Engineer: The target is ferritin from Bacteroidales.

Target sequence: MLSKRVKEVLNAQINAEIWSAHFYLSMSLYFGGEGYRGFSRWMKKQYREDMTHAMQMMDYMIEQGDRVILQDITGIPTVFEDIVTTFEQALVHLVRITDAIDTLADVVEGENDKATRIFLDKYILGQVLAEARMNQILTQLKRMNQEIGVYMLDKELYEVCEIKR

Starting minibinder sequence: MDLKELLADPDANVQVLLVDDRPTRDDETGERILAVPLIVLFDFPDGTVRAVSSSVELNEGEGREFRAALRSPDRDRRIVELLRRKLR

A model of the two together, with the target as the first chain:
């Protein structure tokens, strides 16, 4: 049984993960409409990963005997200016999700909830890897800064982004 | 209860957990806006605890105030004051 404080924050985190997923989906649709199939596929992969995280957290709350309450998804940005600024926006957002997960871990520790603290390990480590990958893509984009380099990176991401393997 | 209703209690202790500070544009007006996804945790004097995941859109003036708050040692209080004005 989760404490009242852990239950509330974990439920809010679930809804934040769903919001985050739809933010990446919006970026995927932007890139798709601009003809960047690789960037589009990569952002859709981020959408799927965040939805997977949300569902894992839902299952965990249910296993603990708690109900999950879904909230409205509002205010998803739909206008993006260019490739570099969109990836910069994605990186800033990803860092903020990391901060939210770290704070959730602090709340869980404050409640002496050892099981939930262990459950969060994979999300904490997952954010380290996600930030590193996003930074790598952004660094490459900024160094190439020419149409052929962008095309090559887009093609690379199309080929290496895992859809099913 | 939504974010506006929860913020109305001036005695609640409020913590802000998730913040995005990258500007974007309103798709209807083209106006530059700051879309801010938030997790807000409320501790009420009666022992009630609530957490809300929400998103707000800030205009350029509100965005400048928000970013100043991010750099402030009293970040959460200043963000809460901004949200109270915004959502009234």
């Amino acid at each position: 049984m989760l404490s009242k404080r852990v239950k509330e924050v974990l439920n809010a985190q679930i809804n934040a993960e769903i919001w985050s997923a739809h933010f990446y989906l919006s970026m995927s649709l932007y890139f798709g409409g601009e003809g960047y199939r690789g960037f589009s596929r990569w952002m859709k992969k981020q959408y799927r990963e965040d939805m997977t995280h949300a569902m894992q957290m839902m299952d965990y709350m249910i296993e603990q005997g708690d109900r999950v309450i879904l909230q409205d998804i509002t205010g998803i940005p739909t206008v993006f200016e260019d490739i570099v600024t969109t990836f910069e926006q994605a990186l800033v957002h990803l860092v903020r999700i990391t901060d939210a997960i770290d704070t959730l871990a602090d709340v869980v520790e404050g409640e002496n909830d050892k099981a939930t603290r262990i459950f969060l390990d994979k999300y904490i480590l997952g954010q380290v890897l996600a930030e590193a990958r996003m930074n790598q893509i952004l660094t490459q984009l900024k160094r190439m800064n020419q149409e052929i380099g962008v095309y090559m990176l887009d093609k690379e991401l199309y080929e290496v982004c895992e859809i099913k393997r | 209860m939504d974010l506006k209703e929860l913020l109305a209690d001036p005695d609640a202790n409020v913590q802000v957990l998730l913040v995005d500070d990258r500007p974007t544009r309103d798709d209807e007006t083209g106006e530059r806006i700051l879309a801010v996804p938030l997790i807000v945790l409320f501790d009420f004097p009666d022992g009630t605890v609530r957490a809300v995941s929400s998103s707000v859109e800030l205009n350029e003036g509100e965005g400048r105030e928000f970013r100043a708050a991010l750099r402030s040692p009293d970040r959460d209080r200043r963000i809460v004051e901004l949200l109270r004005r915004k959502l009234r």

Analyst: All structures and outcomes here are computed predictions of the interface, not measurements.

Engineer: Round one is Ser55Leu, on the binder's third strand, where the serine rests against the target's Trp19. What happens?

Analyst: Predicted binding is weaker, so the starting design remains the incumbent. The variant cannot be placed reliably on the target, leaving leucine's contacts unknown. A small polar side chain may suit the space beside Trp19 better than a bulky hydrophobic one.

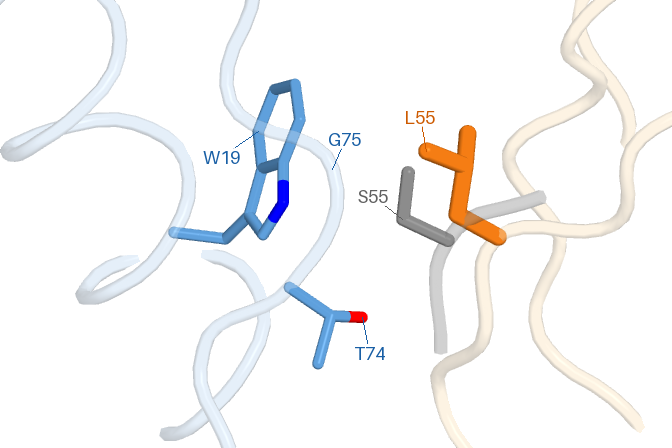
Ser55Leu, with the old side chain in gray, the new one in orange, and target residues Trp19, Thr74 and Gly75 in blue. Dashes in these pictures mark polar contacts in a single prediction; the text counts only contacts that most of the models share.

Engineer: What about Val19Asp, on the first strand? The valine's backbone hydrogen-bonds to the target's Arg96.

Analyst: It is predicted to be strongly deleterious and is dropped. No dependable bound arrangement emerges, so contacts cannot explain the result. An acid near arginine sounds attractive, but aspartate is a poor strand former and would sit beside the binder's Asp20 and Asp21, which may unsettle this segment.

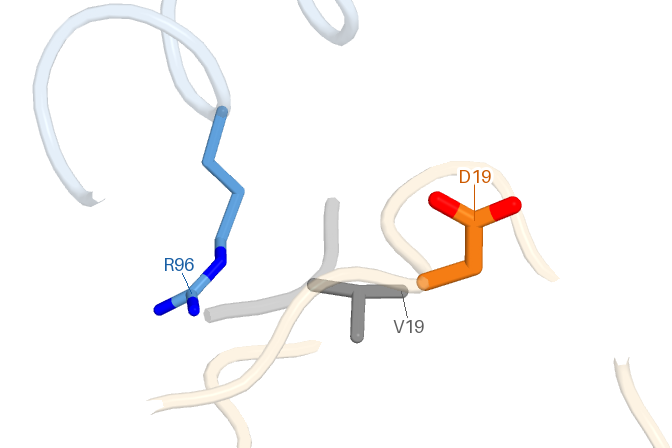
Val19Asp beside the target's Arg96.

Engineer: Asp27Pro changes a binder loop residue that lies against the target's Thr78 and hydrogen-bonds to it. How does that fare?

Analyst: Predicted affinity is much higher, and this becomes the incumbent. Proline only grazes the target's Thr78 and Val79. Elsewhere, the backbone of binder Pro23 gains a hydrogen bond to target Gln89, while binder Val19 loses its bond to Arg96. Since proline contributes so little contact, removing the aspartate may be what lets the neighboring stretch settle differently.

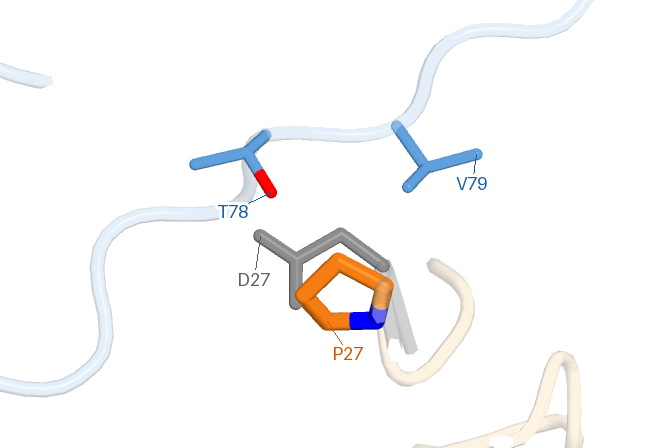
Asp27Pro with target residues Thr78 and Val79.

Engineer: Next is Arg22Gln, on the first strand. In the incumbent, the arginine leans on the target's Phe23 and Val92.

Analyst: The change is predicted to stabilize the complex and is carried forward. Glutamine keeps the Phe23 contact and lies against target Gln89, hydrogen-bonding to both its side chain and its backbone. Those bonds plausibly outweigh the loss of a salt bridge between binder Asp20 and target Arg96.

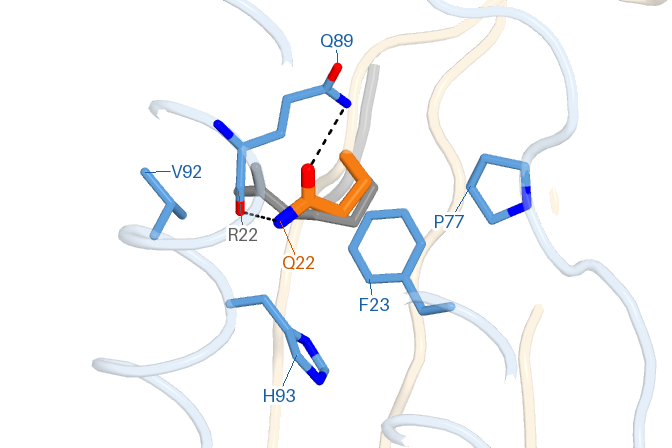
Arg22Gln among target residues Phe23, Gln89 and Val92.

Engineer: Asp43Gln/Val49Lys/Ala51Asn spans the second and third strands. Asp43 forms a salt bridge with the target's Arg5, which Val49 also touches. Ala51 sits against target Glu8 and Val9, with a backbone hydrogen bond to Glu8. What is the result?

Analyst: This is expected to be a far weaker binder, and the incumbent stays. Its position on the target is too uncertain to assign contacts. Removing an acid and adding a lysine near Arg5 could turn attraction into repulsion, and asparagine could crowd the alanine's site, but the three effects cannot be separated.

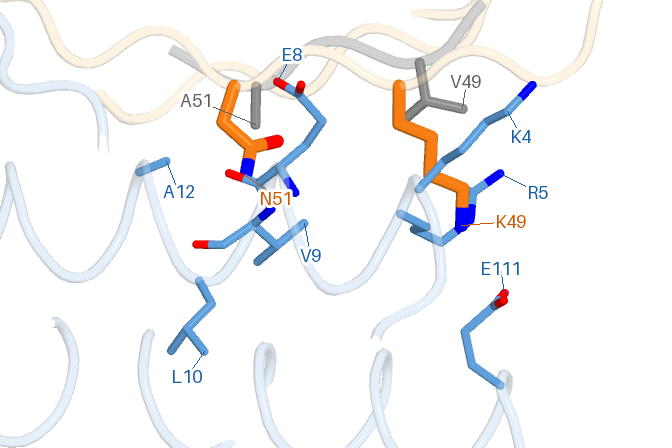
Ala51Asn and Val49Lys, laid onto the earlier design's pose, near target residues Arg5, Glu8 and Val9.

Engineer: And Asp20Trp/Thr24Tyr/Pro37Val? On the first strand, Asp20 touches target His93 and Arg96 and hydrogen-bonds to the histidine, while Thr24 touches target Pro77 and bonds to the backbone of Val79. Pro37, on the second strand, meets target Trp19.

Analyst: Predicted binding is much weaker, so none is kept. Tryptophan spreads across the target's Ala16, Trp19, His93 and Arg96, tyrosine stays on Pro77, and valine stays on Trp19. However, the hydrogen bonds from positions 20 and 24 disappear, as does the one from binder Gln22 to the Gln89 backbone. Binder Leu18 also leaves target Arg96 and Ile97. Added bulk seems a poor trade for those interactions, though no single change can be blamed.

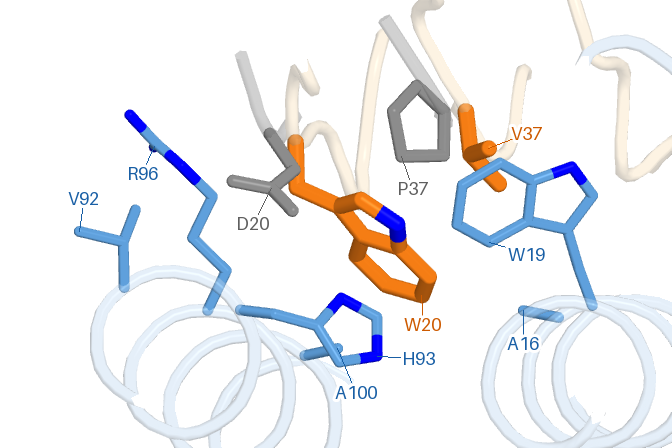
Asp20Trp and Pro37Val with target residues Ala16, Trp19, His93 and Arg96.

Engineer: Thr24Val/Ala35Ile/Arg50Tyr puts a change on each of the three strands. Thr24 bonds to the target's Val79 backbone, both it and Ala35 contact target Pro77, and Arg50 just brushes target Glu8. What follows?

Analyst: The set is predicted to destabilize the complex greatly and is set aside. Valine still meets Pro77, isoleucine reaches target Gly75 as well as Pro77, and tyrosine hardly engages Glu8. Binder Leu17 and Leu18 lose some target contacts. Valine resembles threonine in shape but lacks the hydroxyl, so the missing bond to Val79 is a reasonable suspect, although this round does not isolate it.

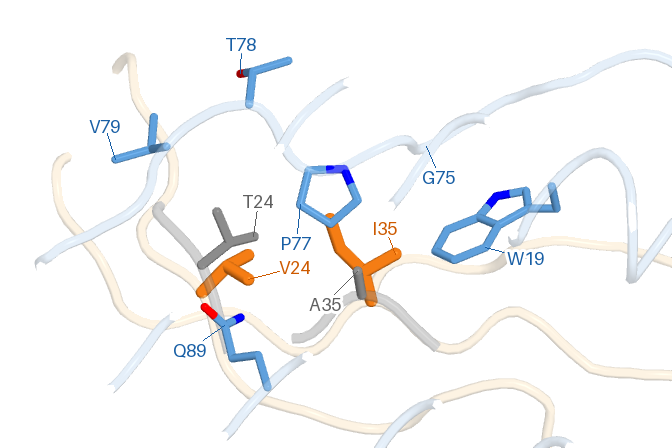
Thr24Val and Ala35Ile near the target's Gly75, Pro77 and Val79.

Engineer: How about Leu18Gly/Pro37His/Glu57Gln? Leu18, on the first strand, contacts the target's Arg96, Ile97 and Ala100. Pro37 rests on target Trp19, and Glu57, on the third strand, skims target Gly75.

Analyst: Predicted binding is stronger, and all three changes enter the incumbent. Glycine has only a faint contact with Ala100, histidine lies against target Ala16 and Trp19, and glutamine remains peripheral. Binder Ser55 gains hydrogen bonds to target Trp19 and the Thr74 backbone, and binder Ser53 reaches Ala16, while binder Ala35 and Ile39 give up some contacts. The sheet may be settling more favorably around Trp19, but the credit belongs to the combination.

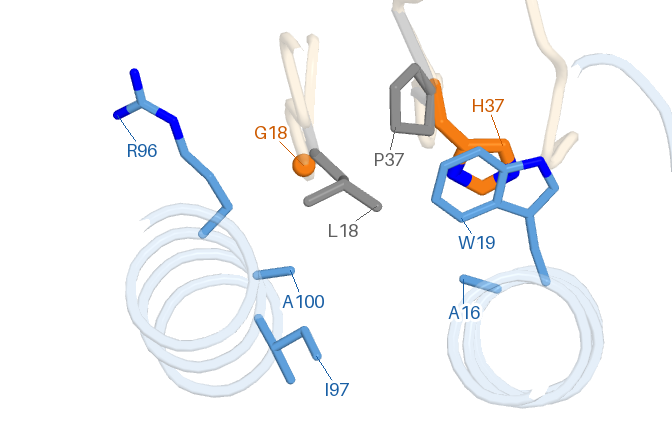
Leu18Gly and Pro37His with target residues Ala16, Trp19, Arg96, Ile97 and Ala100.

Engineer: Asp20Gln replaces the first-strand acid that touches target His93 and Arg96 and hydrogen-bonds to His93. Does it matter?

Analyst: It is predicted to be neutral, so Asp20 stays. Glutamine preserves those interactions, adds a bond to the His93 backbone and reaches target Trp19, with mixed gains and losses elsewhere. The negative charge appears dispensable when another polar group can bond to the histidine.

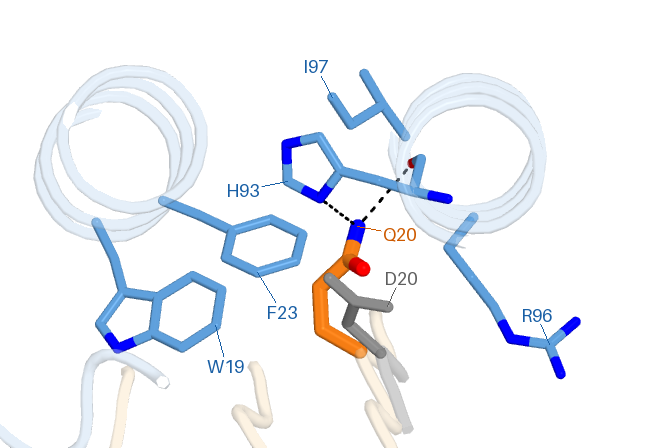
Asp20Gln beside target residues Trp19, His93 and Arg96.

Engineer: What does Val19Phe do? This first-strand valine now has only marginal contact with the target's Arg96.

Analyst: Predicted affinity is about the same, and valine is retained. The ring does lie against Arg96, without evident benefit. Phenylalanine, like valine, is hydrophobic and comfortable in a strand, which may explain why it is tolerated where aspartate is not.

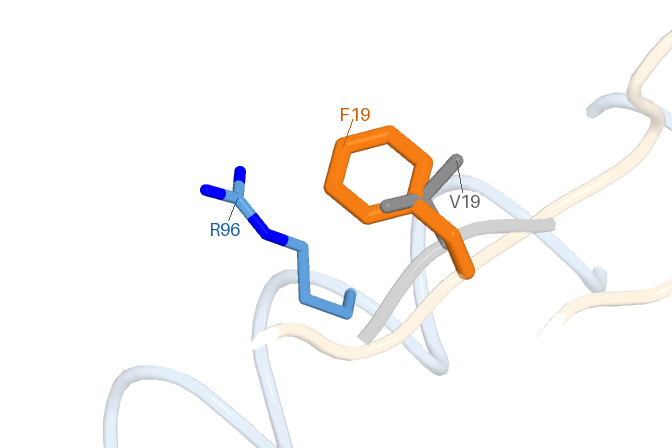
Val19Phe next to the target's Arg96.

Engineer: Now Thr24Tyr alone, replacing the first-strand threonine that touches target Pro77 and bonds to the Val79 backbone.

Analyst: Predicted affinity is lower, and the incumbent holds. Tyrosine rests against Val79 but has neither the hydrogen bond nor the Pro77 contact. Binder Pro27 gains contact with Val79 as binder Arg25 loses it. The likely lesson is that this target loop favors a hydroxyl held close to the binder's backbone, and tyrosine carries its own too far out.

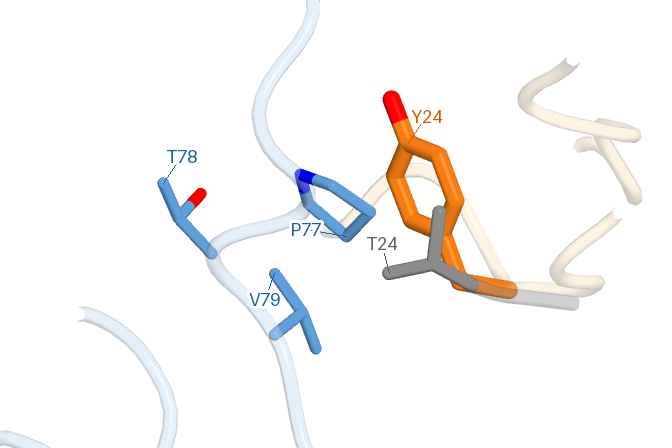
Thr24Tyr with target residues Pro77, Thr78 and Val79.

Engineer: Val52Asn is on the third strand, where valine lightly brushes the target's Ala12 and Gln71. What is the outcome?

Analyst: The predicted stability of the complex is essentially unchanged, and the change is not adopted. Asparagine makes the same faint contacts, while binder Ser53 loses touch with target Ala16. Position 52 probably contributes little directly.

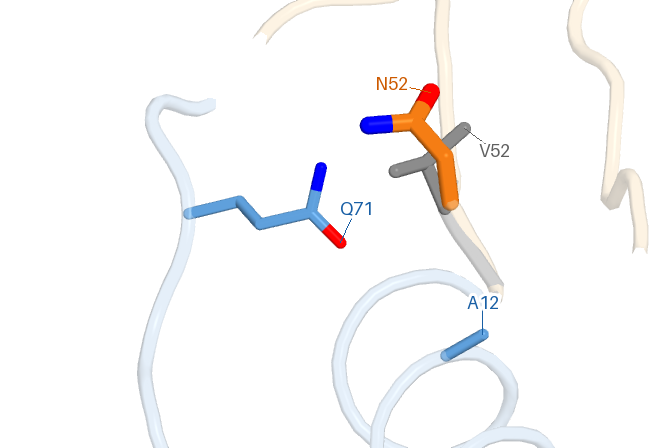
Val52Asn near the target's Ala12 and Gln71.

Engineer: Ile39Val shortens a second-strand side chain that sits against target Ala16. How does it compare?

Analyst: It is expected to bind about as well as the incumbent, which stays. Valine only just reaches target Ala12 and Ala16, and binder Ser53 again loses its Ala16 contact. A snug fit at this spot does not seem essential.

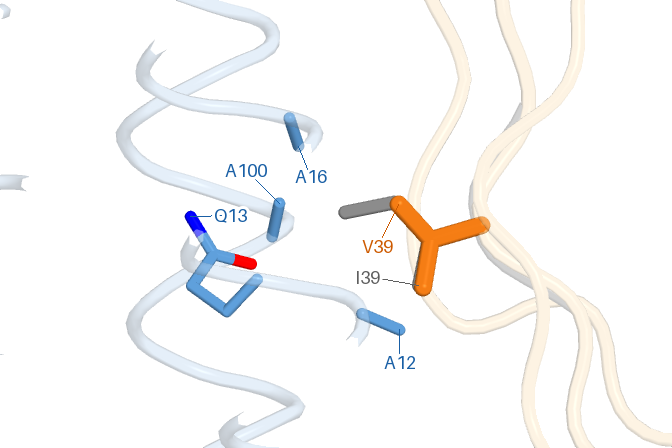
Ile39Val with target residues Ala12, Gln13, Ala16 and Ala100.

Engineer: And Arg25Asn, on the first strand? The arginine lies along target Val79 and forms a salt bridge with target Glu81.

Analyst: The predicted effect is neutral, so Arg25 remains. Asparagine keeps the Val79 contact without the salt bridge. That charge pair may be worth little, as is common when water competes for both partners.

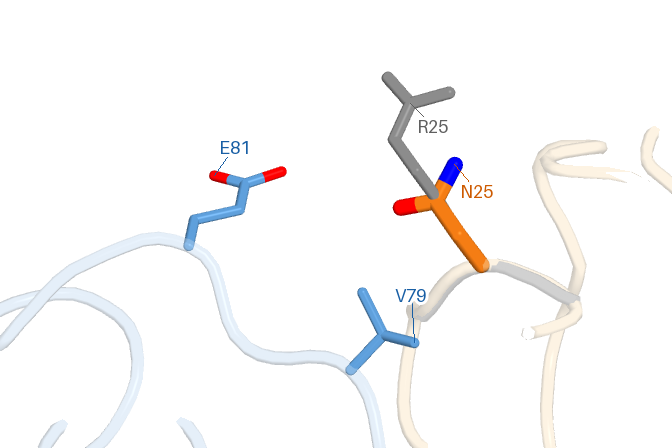
Arg25Asn beside the target's Val79 and Glu81.

Engineer: Leu41Lys changes the second-strand leucine that rests on the target's Val9. What happens there?

Analyst: A large drop in affinity is predicted, and leucine stays. Lysine leaves Val9 and forms a salt bridge with target Glu88, while binder Ser53 loses contact with target Ala12. The new partner suggests a shifted pose, perhaps because a charge is poorly accommodated against hydrophobic Val9. A new salt bridge need not mean a better interface.

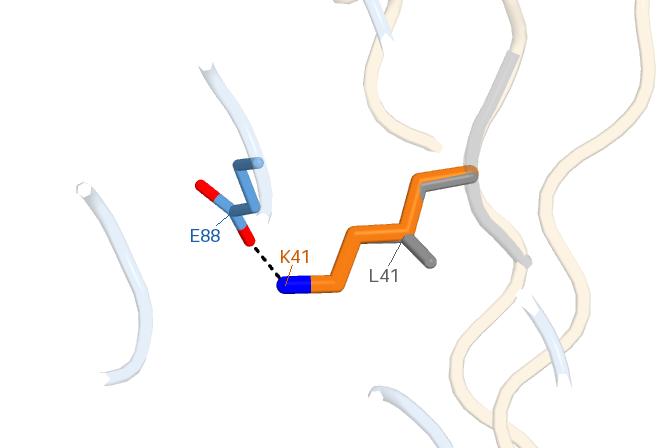
Leu41Lys and the target's Glu88, with the old binder laid onto the new pose.

Engineer: Pro27Ser returns to the binder loop, where proline grazes target Thr78 and Val79. What does serine do?

Analyst: Predicted binding hardly moves, and proline is kept. Serine's contacts are just as slight. This supports the inference that the earlier gain comes from removing aspartate rather than from proline's rigidity.

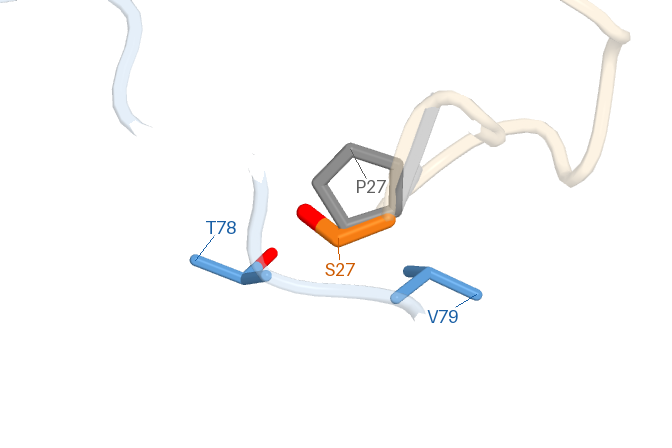
Pro27Ser with target residues Thr78 and Val79.

Engineer: What about Val19Tyr/Arg25Val/Gln57Phe? On the first strand, Val19 skims target Arg96, and Arg25 contacts target Val79 and pairs with Glu81. Gln57, on the third, brushes target Gly75.

Analyst: Together they are predicted to be neutral, leaving the incumbent in place. Tyrosine lies against Arg96, valine keeps Val79 without the salt bridge, and phenylalanine covers Gly75. These positions appear permissive, although opposing effects could be cancelling.

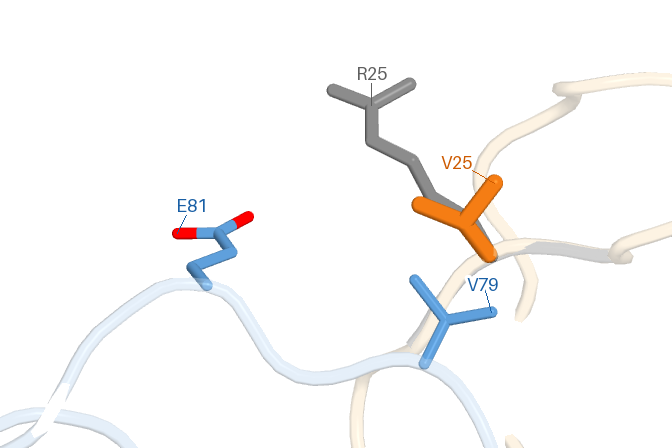
Arg25Val near the target's Val79 and Glu81.

Engineer: Which design is best overall?

Analyst: The incumbent from round eight, which carries Leu18Gly/Arg22Gln/Asp27Pro/Pro37His/Glu57Gln. Its predicted binding is far stronger than the starting design's, and its interface is modelled with confidence.

Final sequence: MDLKELLADPDANVQVLGVDDQPTRDPETGERILAVHLIVLFDFPDGTVRAVSSSVQLNEGEGREFRAALRSPDRDRRIVELLRRKLR

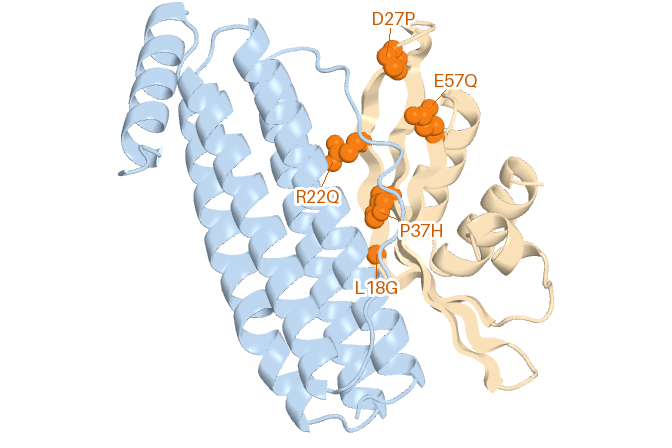
The whole final complex, with the target in pale blue, the binder in pale orange, and side chains that differ from the start as orange spheres.

Engineer: So what does this target want from a binder?

Analyst: The predictions favor a sheet that lays well-placed polar groups against the target's helices and adjoining loop. On the binder's first strand, that means glutamine at 22 for target Gln89, threonine at 24 for the Val79 backbone, and aspartate or glutamine at 20 for His93. Binder Asp21 also pairs with target Arg96, though no round tests it. Around the target's Trp19, they favor serine at 55, and histidine at 37 when combined with glycine at 18 and glutamine at 57.

Near the target's Arg5, Glu8 and Val9, they favor hydrophobic leucine at 41 and, judged only as a group, an acid at 43, valine at 49 and alanine at 51. Positions 25, 39 and 52 tolerate the alternatives tried, and 19 accepts an aromatic ring.

The predictions argue against aspartate at 19 or 27, lysine at 41, and bulky replacements for the small hydroxyl-bearing residues at 24 and 55.